# Side-chain requirements for a minibinder against a DUF2961 domain-containing protein

The starting design was a 63-residue minibinder of three helices, which could not be placed with confidence anywhere on its target, a DUF2961 domain-containing protein. All structures and binding effects described here were computed rather than measured.

Target sequence: MLFKAEITAPVNTVADIAQGRPTYATPLRLRVYPGKVTRVWFGFPKGCFGLAHLMVAHQGVQAWPWSPLESFHWNDYMFTFEDSFPLTAQPFEFVLHAWSYDDFYPHTLTFMCFVEPAKRELSPEQMRQVYADLGVSPTGGL

Starting binder: MEREFLEMLELYAERLVREYGSDPEEFERIFEIYVRLLSKGSGDSEEEVERELRRHIEEARRQ

A model of the two together, with the target as the first chain:
């Protein structure tokens, strides 16, 4: 199952520039399915020049990049690599954090992940919550 | 150095002059921040970015 979200790193504000700090986007929640993330993508449009940053968290802990306190930032590039990230307990979600030092332009960044669905069935009640969080009908086979 | 990046440096120079041109201490502080961030982002050396940014600052001040 492929999941995608886009987050806009905002134009840096005058107040943040004066303090030598970036401006942060509102964090974006991406609901996903229980299983294992086997591949991830991090996309940076042309014009970023490394000024727009992306980090992805799961349950309050940085998931990507793997190195703590690091973030992805590039220009006209999509990072992609394999992983084995478990999604075993609620909430089955990622939170995207983006920020920018760009004083002139916002930049829309892309996150994608491929989830191999869990083969072990959750309870019918747990699966109803998974489908509700994804905004889909609970008509799929349990 | 990419042509589009040089055009962006012109924007940063014009902003420095417009917003900070009357505060020399703040101007130099923000200038040093810009040189570091833009060098890291573009992959060009700090010396190259500083040189080009100062050139655009001189041009902006003459206008």
């Amino acid at each position: 199952m492929l999941f995608k979200a886009e987050i806009t790193a905002p134009v840096n504000t005058v107040a943040d520039i004066a303090q030598g700090r970036p401006t942060y986007a509102t964090p974006l929640r991406l609901r996903v399915y229980p299983g294992k993330v086997t591949r991830v993508w991090f996309g940076f449009p042309k014009g970023c020049f490394g000024l727009a940053h992306l980090m992805v968290a799961h349950q309050g802990v940085q998931a990507w990049p793997w190195s703590p306190l690091e973030s992805f930032h590039w220009n006209d590039y999509m990072f992609t690599f394999e992983d084995s990230f478990p999604l075993t307990a609620q909430p089955f979600e990622f939170v995207l954090h983006a920020w920018s030092y760009d004083d002139f332009y916002p930049h829309t960044l892309t996150f994608m992940c491929f989830v191999e669905p869990a083969k072990r069935e959750l309870s019918p009640e747990q699966m109803r919550q998974v489908y509700a969080d994804l905004g889909v009908s609970p008509t799929g086979g349990l | 150095m990419e042509r589009e990046f040089l055009e962006m440096l012109e924007l940063y120079a014009e902003r420095l002059v417009r917003e900070y041109g009357s505060d020399p201490e703040e101007f130099e502080r923000i200038f040093e921040i810009y040189v570091r961030l833009l060098s890291k982002g573009s992959g060009d050396s700090e010396e190259e970015v500083e040189r080009e940014l100062r050139r655009h600052i001189e041009e902006a001040r003459r206008q």

Each candidate was compared with its parent sequence, the best design at that point. Substitutions always refer to the binder.

## Positions along the first two helices

The first candidate carried L11F+Y20L+R29Y, and the predicted verdict was a loss. Neither it nor the starting design docked reliably, so no contact explained the difference.

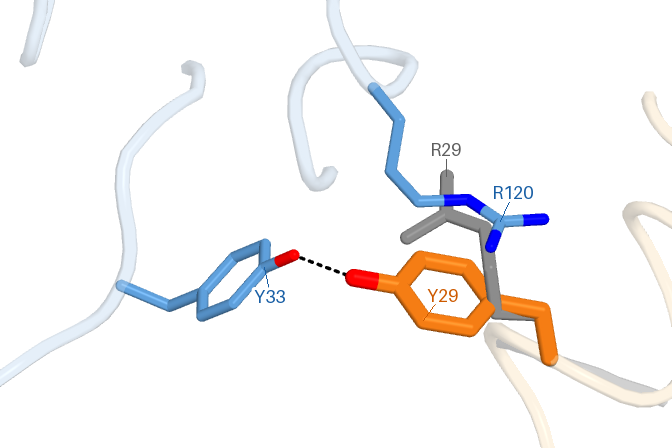
R29Y near target Tyr33 and Arg120, with the parent overlaid on the candidate's pose (old side chain gray, new orange, target blue). These views use one predicted model apiece and draw its polar contacts as dashes; only those that persist from model to model count as bonds in the text.

R29Q was a predicted loss for binding. Removing this charge from helix 2 left the binder still without a defined site.

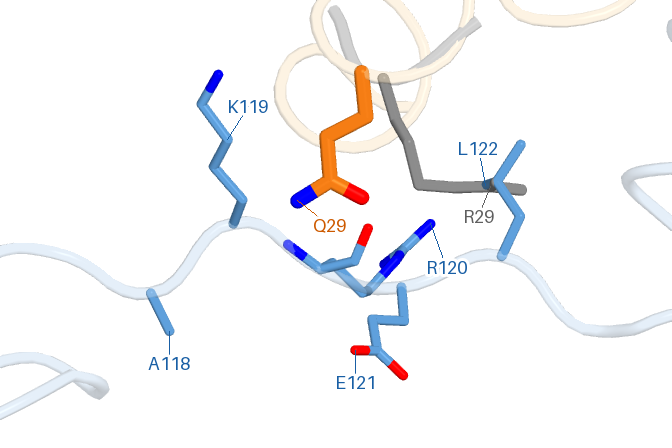
R29Q near target Ala118 to Leu122, with the parent overlaid on the candidate's pose.

Against the parent sequence, Y12N+Y20I lost on predicted affinity. Helix 1 gave up two aromatic rings, and the placement remained too uncertain to interpret.

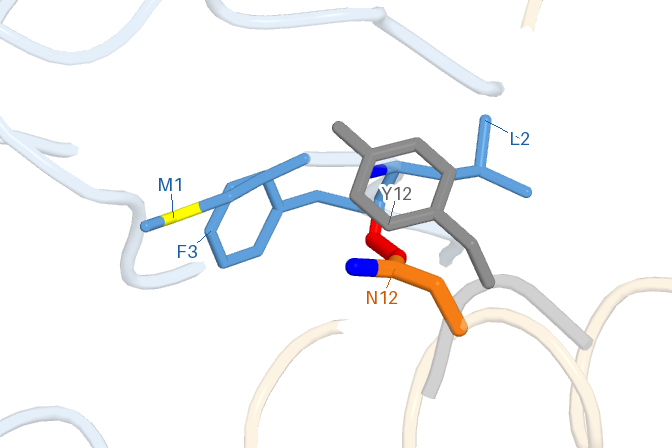
Y12N near target Met1, Leu2 and Phe3, with the parent overlaid on the candidate's pose.

The modelled affinity of E4D+Y12R came out ahead, and both substitutions were carried forward. A defined pose emerged, in which binder Arg12 formed salt bridges with target Asp102 and Asp103 and lay against Phe104 in the same loop. Binder Asp4 touched target Phe49 and hydrogen-bonded to target Asn75. Pairing arginine with adjacent carboxylates plausibly anchored the helix, although neither substitution was tested alone.

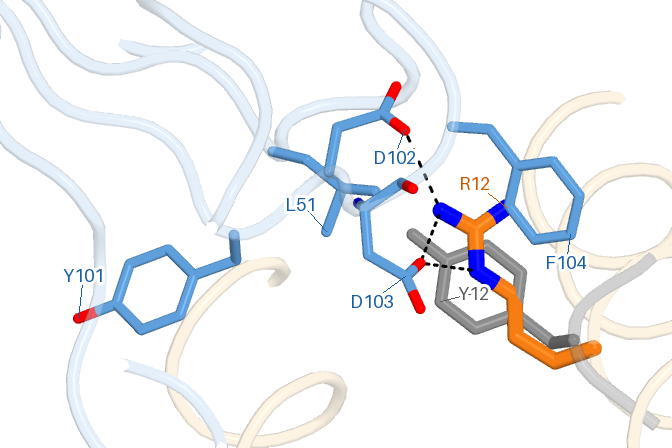
Y12R with target Leu51 and Tyr101 to Phe104.

## Helix 3 and the faces of helices 1 and 2

H56Q improved predicted target engagement and was retained. Neither histidine nor glutamine at this helix 3 position made lasting contact with the target, leaving the gain unexplained.

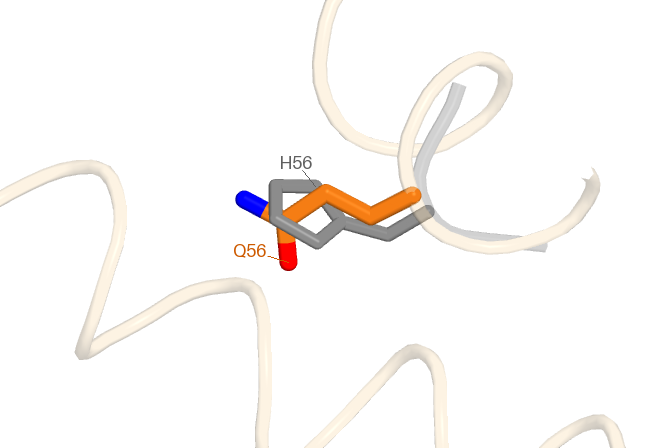
H56Q, with no target residue close enough to draw.

For E7R+R12E+L37M, the computed verdict was a large loss. The binder no longer docked reliably. In the parent, Glu7 had rested on target Phe49, Leu37 on target Ile17 and Gly20, and Arg12 had paired with the target's aspartates. Repulsion between those aspartates and binder Glu12 was a likely contributor, though inseparable from the other changes.

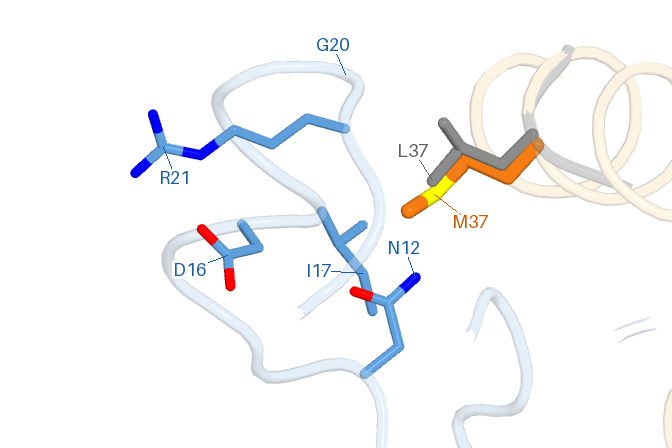
L37M overlaid on the parent's pose, near target Asp16, Ile17, Gly20 and Arg21.

L11K+L37Q was a large loss for predicted binding. In a shifted pose, binder Lys11 kept leucine's contact with target Phe104 and hydrogen-bonded to target Tyr105. Binder residue 37 left target Ile17 and Gly20, hydrogen-bonding to target His53 and meeting target Tyr101, while other contacts rearranged. The new bonds may not have repaid the cost of stripping water from two polar side chains.

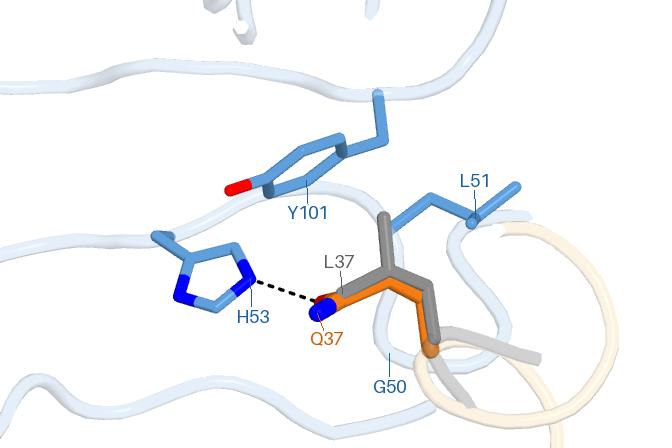
L37Q near target Gly50, Leu51, His53 and Tyr101, with the parent overlaid on the candidate's pose.

Against the parent sequence, L11Y+R12N lost heavily on predicted affinity. No dependable pose remained. Both original residues had touched target Phe104, and the short, neutral asparagine could not reproduce arginine's salt bridges. This again suggested a need for binder Arg12, although the bulkier Tyr11 beside it may have contributed.

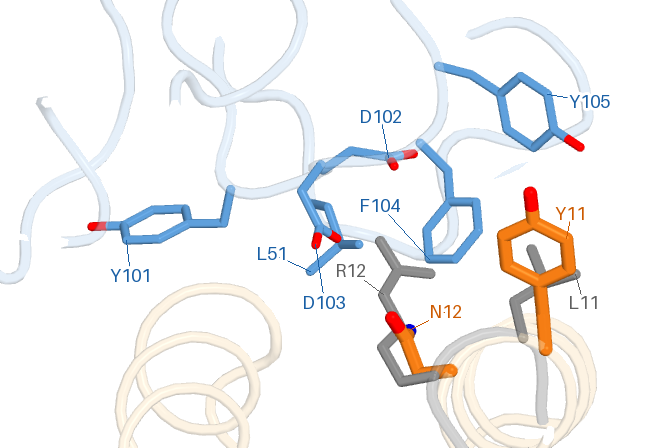
L11Y+R12N overlaid on the parent's pose, near target Leu51 and Tyr101 to Tyr105.

## Helix 2 and the target's Phe49 loop

The computed affinity of G41A+D44Y+V49I came out ahead, and all three entered the parent sequence. Binder Gly41 had made a backbone hydrogen bond to target His53, whereas Ala41 nestled against target Gly50 and Leu51. As the pose shifted, binder Asp4 traded its bond to target Asn75 for a salt bridge with target Lys46, binder Phe5 reached target Phe49, and binder Arg15 hydrogen-bonded to the backbone of target Asp103. Alanine adds a methyl group and favors helices, making it a plausible cause, but binder positions 44 and 49 could have helped despite lacking steady target contacts.

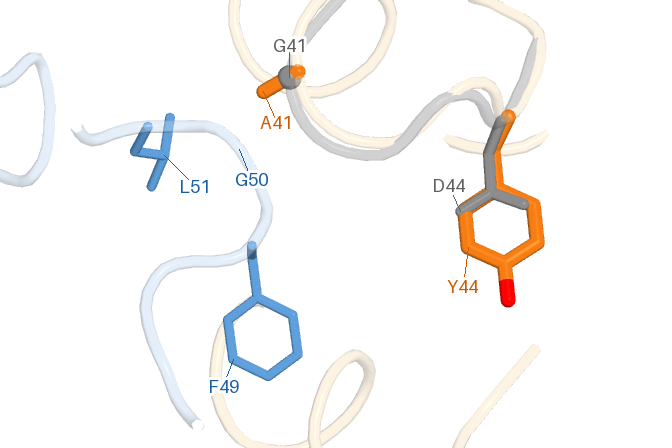
G41A+D44Y with target Phe49, Gly50 and Leu51, with the parent overlaid on the candidate's pose.

I33V+S42T improved modelled target engagement, and both were kept. Binder Val33 preserved isoleucine's contacts with target Ile17 and Ala18, while Thr42, one methyl larger, settled against target Phe49, which serine had only grazed. Binder Arg15 and Ile30 also reached target Val14. Together the substitutions appeared to seat the helices more closely.

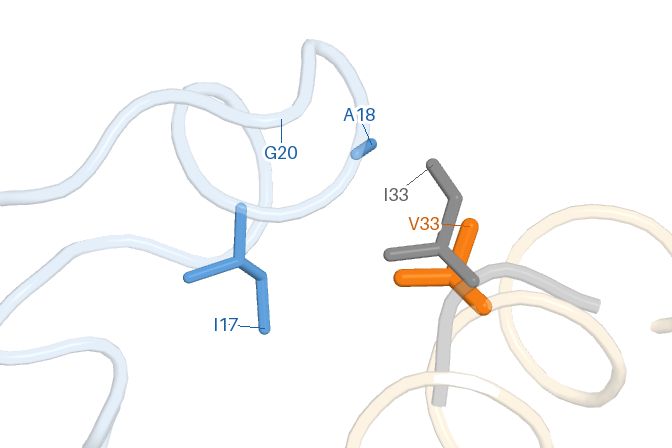
I33V with target Ile17, Ala18 and Gly20.

The predicted verdict on F5I+A41L was a large loss. Binder Ile5 scarcely reached target Phe49, where phenylalanine had packed, and Leu41 kept target Leu51 but lost target Gly50. Binder Leu38 and Thr42 also lost their packing against this loop. The missing ring, crowding at position 41, or both could have loosened the fit.

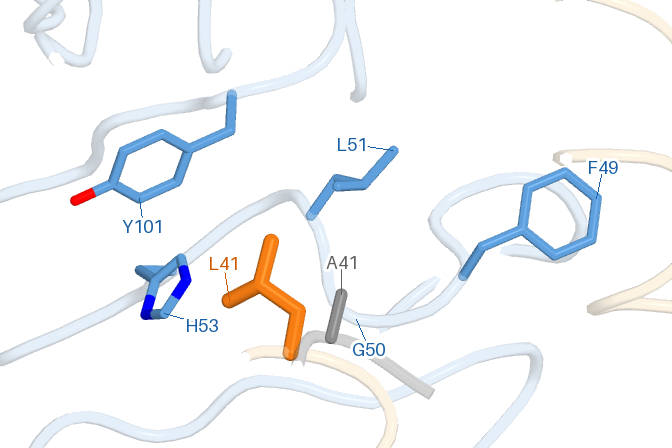
A41L with target Phe49, Gly50, Leu51, His53 and Tyr101.

L37I+A41G+T42S was a large loss for modelled binding. Binder Ile37 retained target Leu51 and Tyr101 but lost target Ile17, while binder Gly41 and Ser42 merely brushed the Phe49 loop. Binder Ile30 moved from target Val14 to Ile17, and binder Arg15 also left Val14. Removing two methyl groups and moving leucine's branch point probably degraded the nonpolar fit, in unknown proportions.

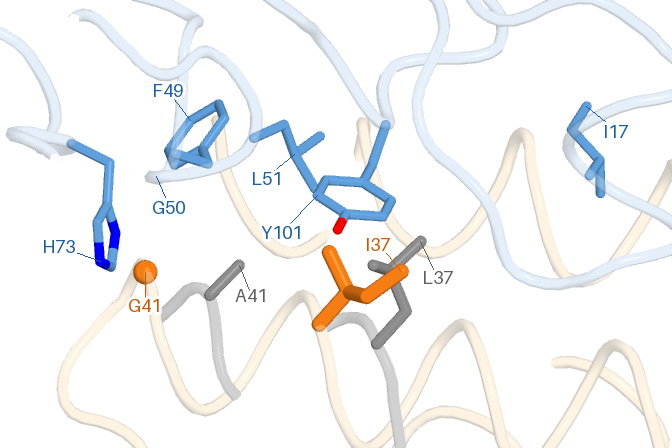
L37I+A41G with target Ile17, Phe49, Gly50, Leu51, His73 and Tyr101.

## Around target Val14 and the binder's periphery

Against the parent sequence, Y20S lost heavily on predicted affinity. Binder Tyr20 had only skimmed target Val14, and serine made no steady contact. However, binder Arg15 and Ile30 also lost Val14, and binder Asp4 its packing against target Lys46, suggesting that the ring had supported other interface residues.

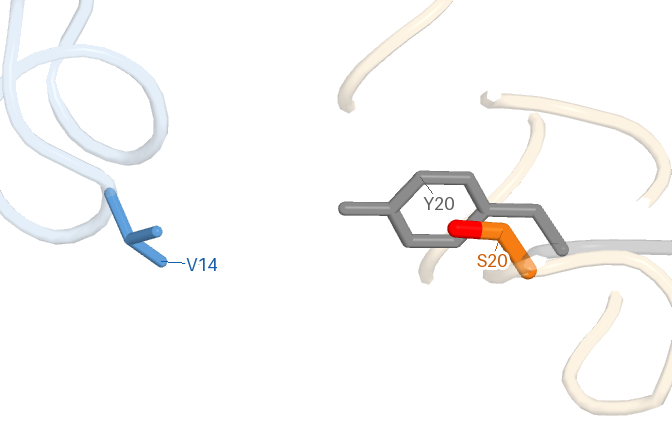
Y20S with target Val14.

The predicted affinity of R29E came out even, and the parent was kept. Neither side chain engaged the target steadily, which probably explained why reversing the charge was tolerated.

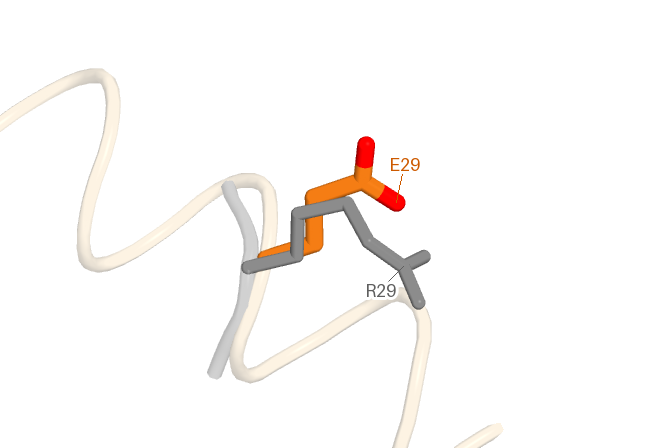
R29E, with no target residue close enough to draw.

With D23S, computed target engagement was comparable to the parent's, and the substitution was not adopted. This binder loop position made no persistent target contact as either aspartate or serine.

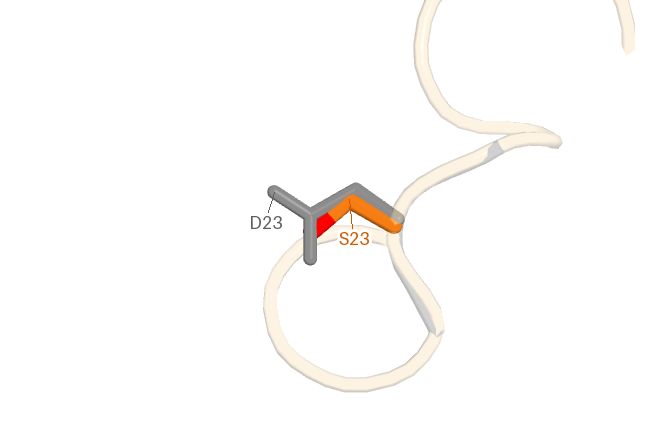
D23S, with no target residue close enough to draw.

The predicted verdict on Y20F was neutral, so tyrosine stayed. Binder Phe20 rested more fully on target Val14 without evident benefit. Alongside the serine result, this implied that the ring mattered and its hydroxyl was dispensable.

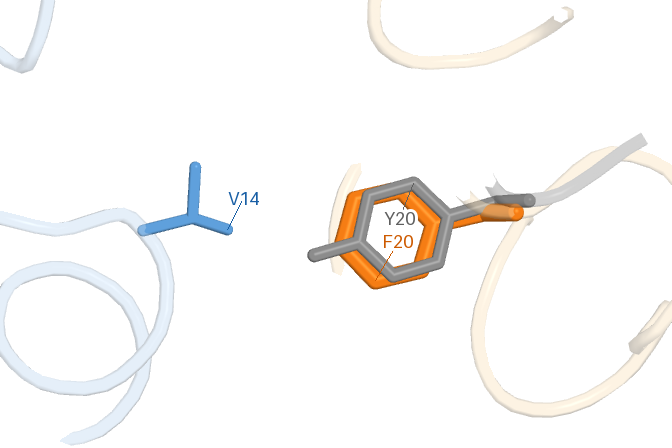
Y20F with target Val14.

## Target Ile17 and the acidic loop

V33T+Y34K was a large predicted loss for binding. The pose became uncertain. Binder Val33 had covered target Ile17 and Ala18, while binder Tyr34 had spanned target Ile17 and Asp103, hydrogen-bonding to the latter. Threonine put a hydroxyl at a nonpolar contact and lysine removed the bridging ring, and either might have been responsible.

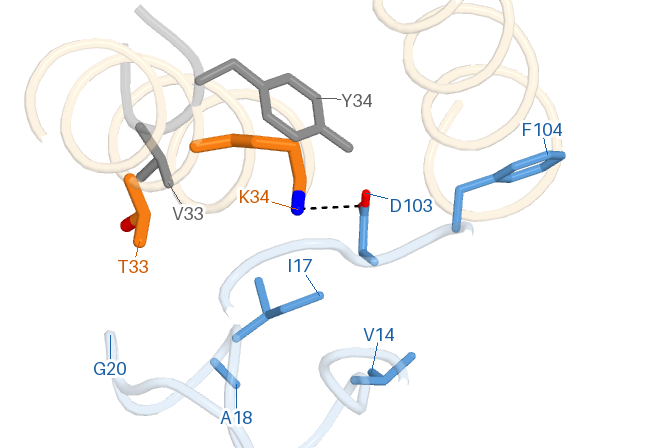
V33T+Y34K overlaid on the parent's pose, near target Val14, Ile17, Ala18, Asp103 and Phe104.

Against the parent sequence, L11P tied on predicted affinity and was not carried forward. Binder Pro11 kept target Phe104 but lost target Tyr105, and binder Arg15 lost its hydrogen bond to the backbone of target Asp103. Those two contacts seemed dispensable, although tolerance of proline within a helix warranted caution.

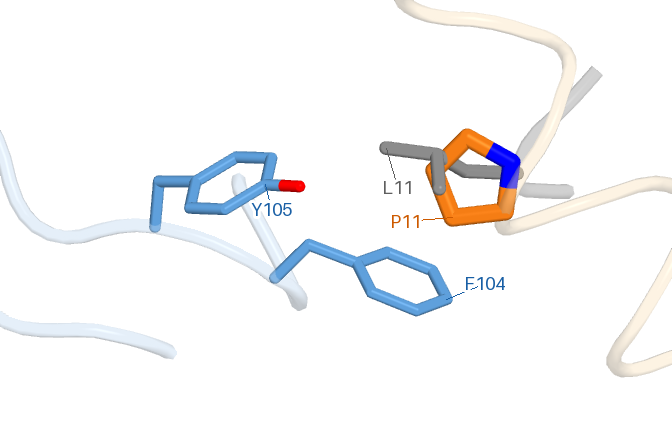
L11P with target Phe104 and Tyr105.

## The interface as a whole

The best design carried E4D+Y12R+I33V+G41A+S42T+D44Y+V49I+H56Q. It had a confidently modelled interface and was predicted to bind far better than the starting design.

Final binder: MERDFLEMLELRAERLVREYGSDPEEFERIFEVYVRLLSKATGYSEEEIERELRRQIEEARRQ

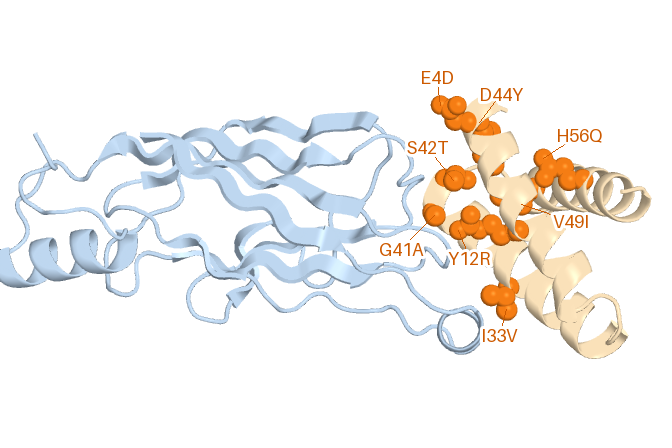
The final complex, with the target pale blue, the binder pale orange and side chains differing from the start as orange spheres.

The predictions favored two helices combining charge pairing with close nonpolar packing. On binder helix 1, this meant Arg12 and Arg15 against the target's Asp102 to Phe104 segment, Asp4 opposite target Lys46, Phe5 and Met8 on target Phe49, a nonpolar residue at 11, and an aromatic ring at 20. On helix 2, it meant hydrophobic Ile30, Val33, Tyr34 and Leu37 across target Val14, Ile17 and Ala18, with binder Leu38 and the compact Ala41 and Thr42 against the target's Phe49 to Leu51 loop.

The predictions disfavored serine at binder position 20. They also disfavored combinations that replaced Arg12, made positions 11 and 37 polar, exchanged Val33 and Tyr34 for more polar residues, or resized Ala41 alongside changes at 5, 37 or 42, although the individual contributions remained unresolved.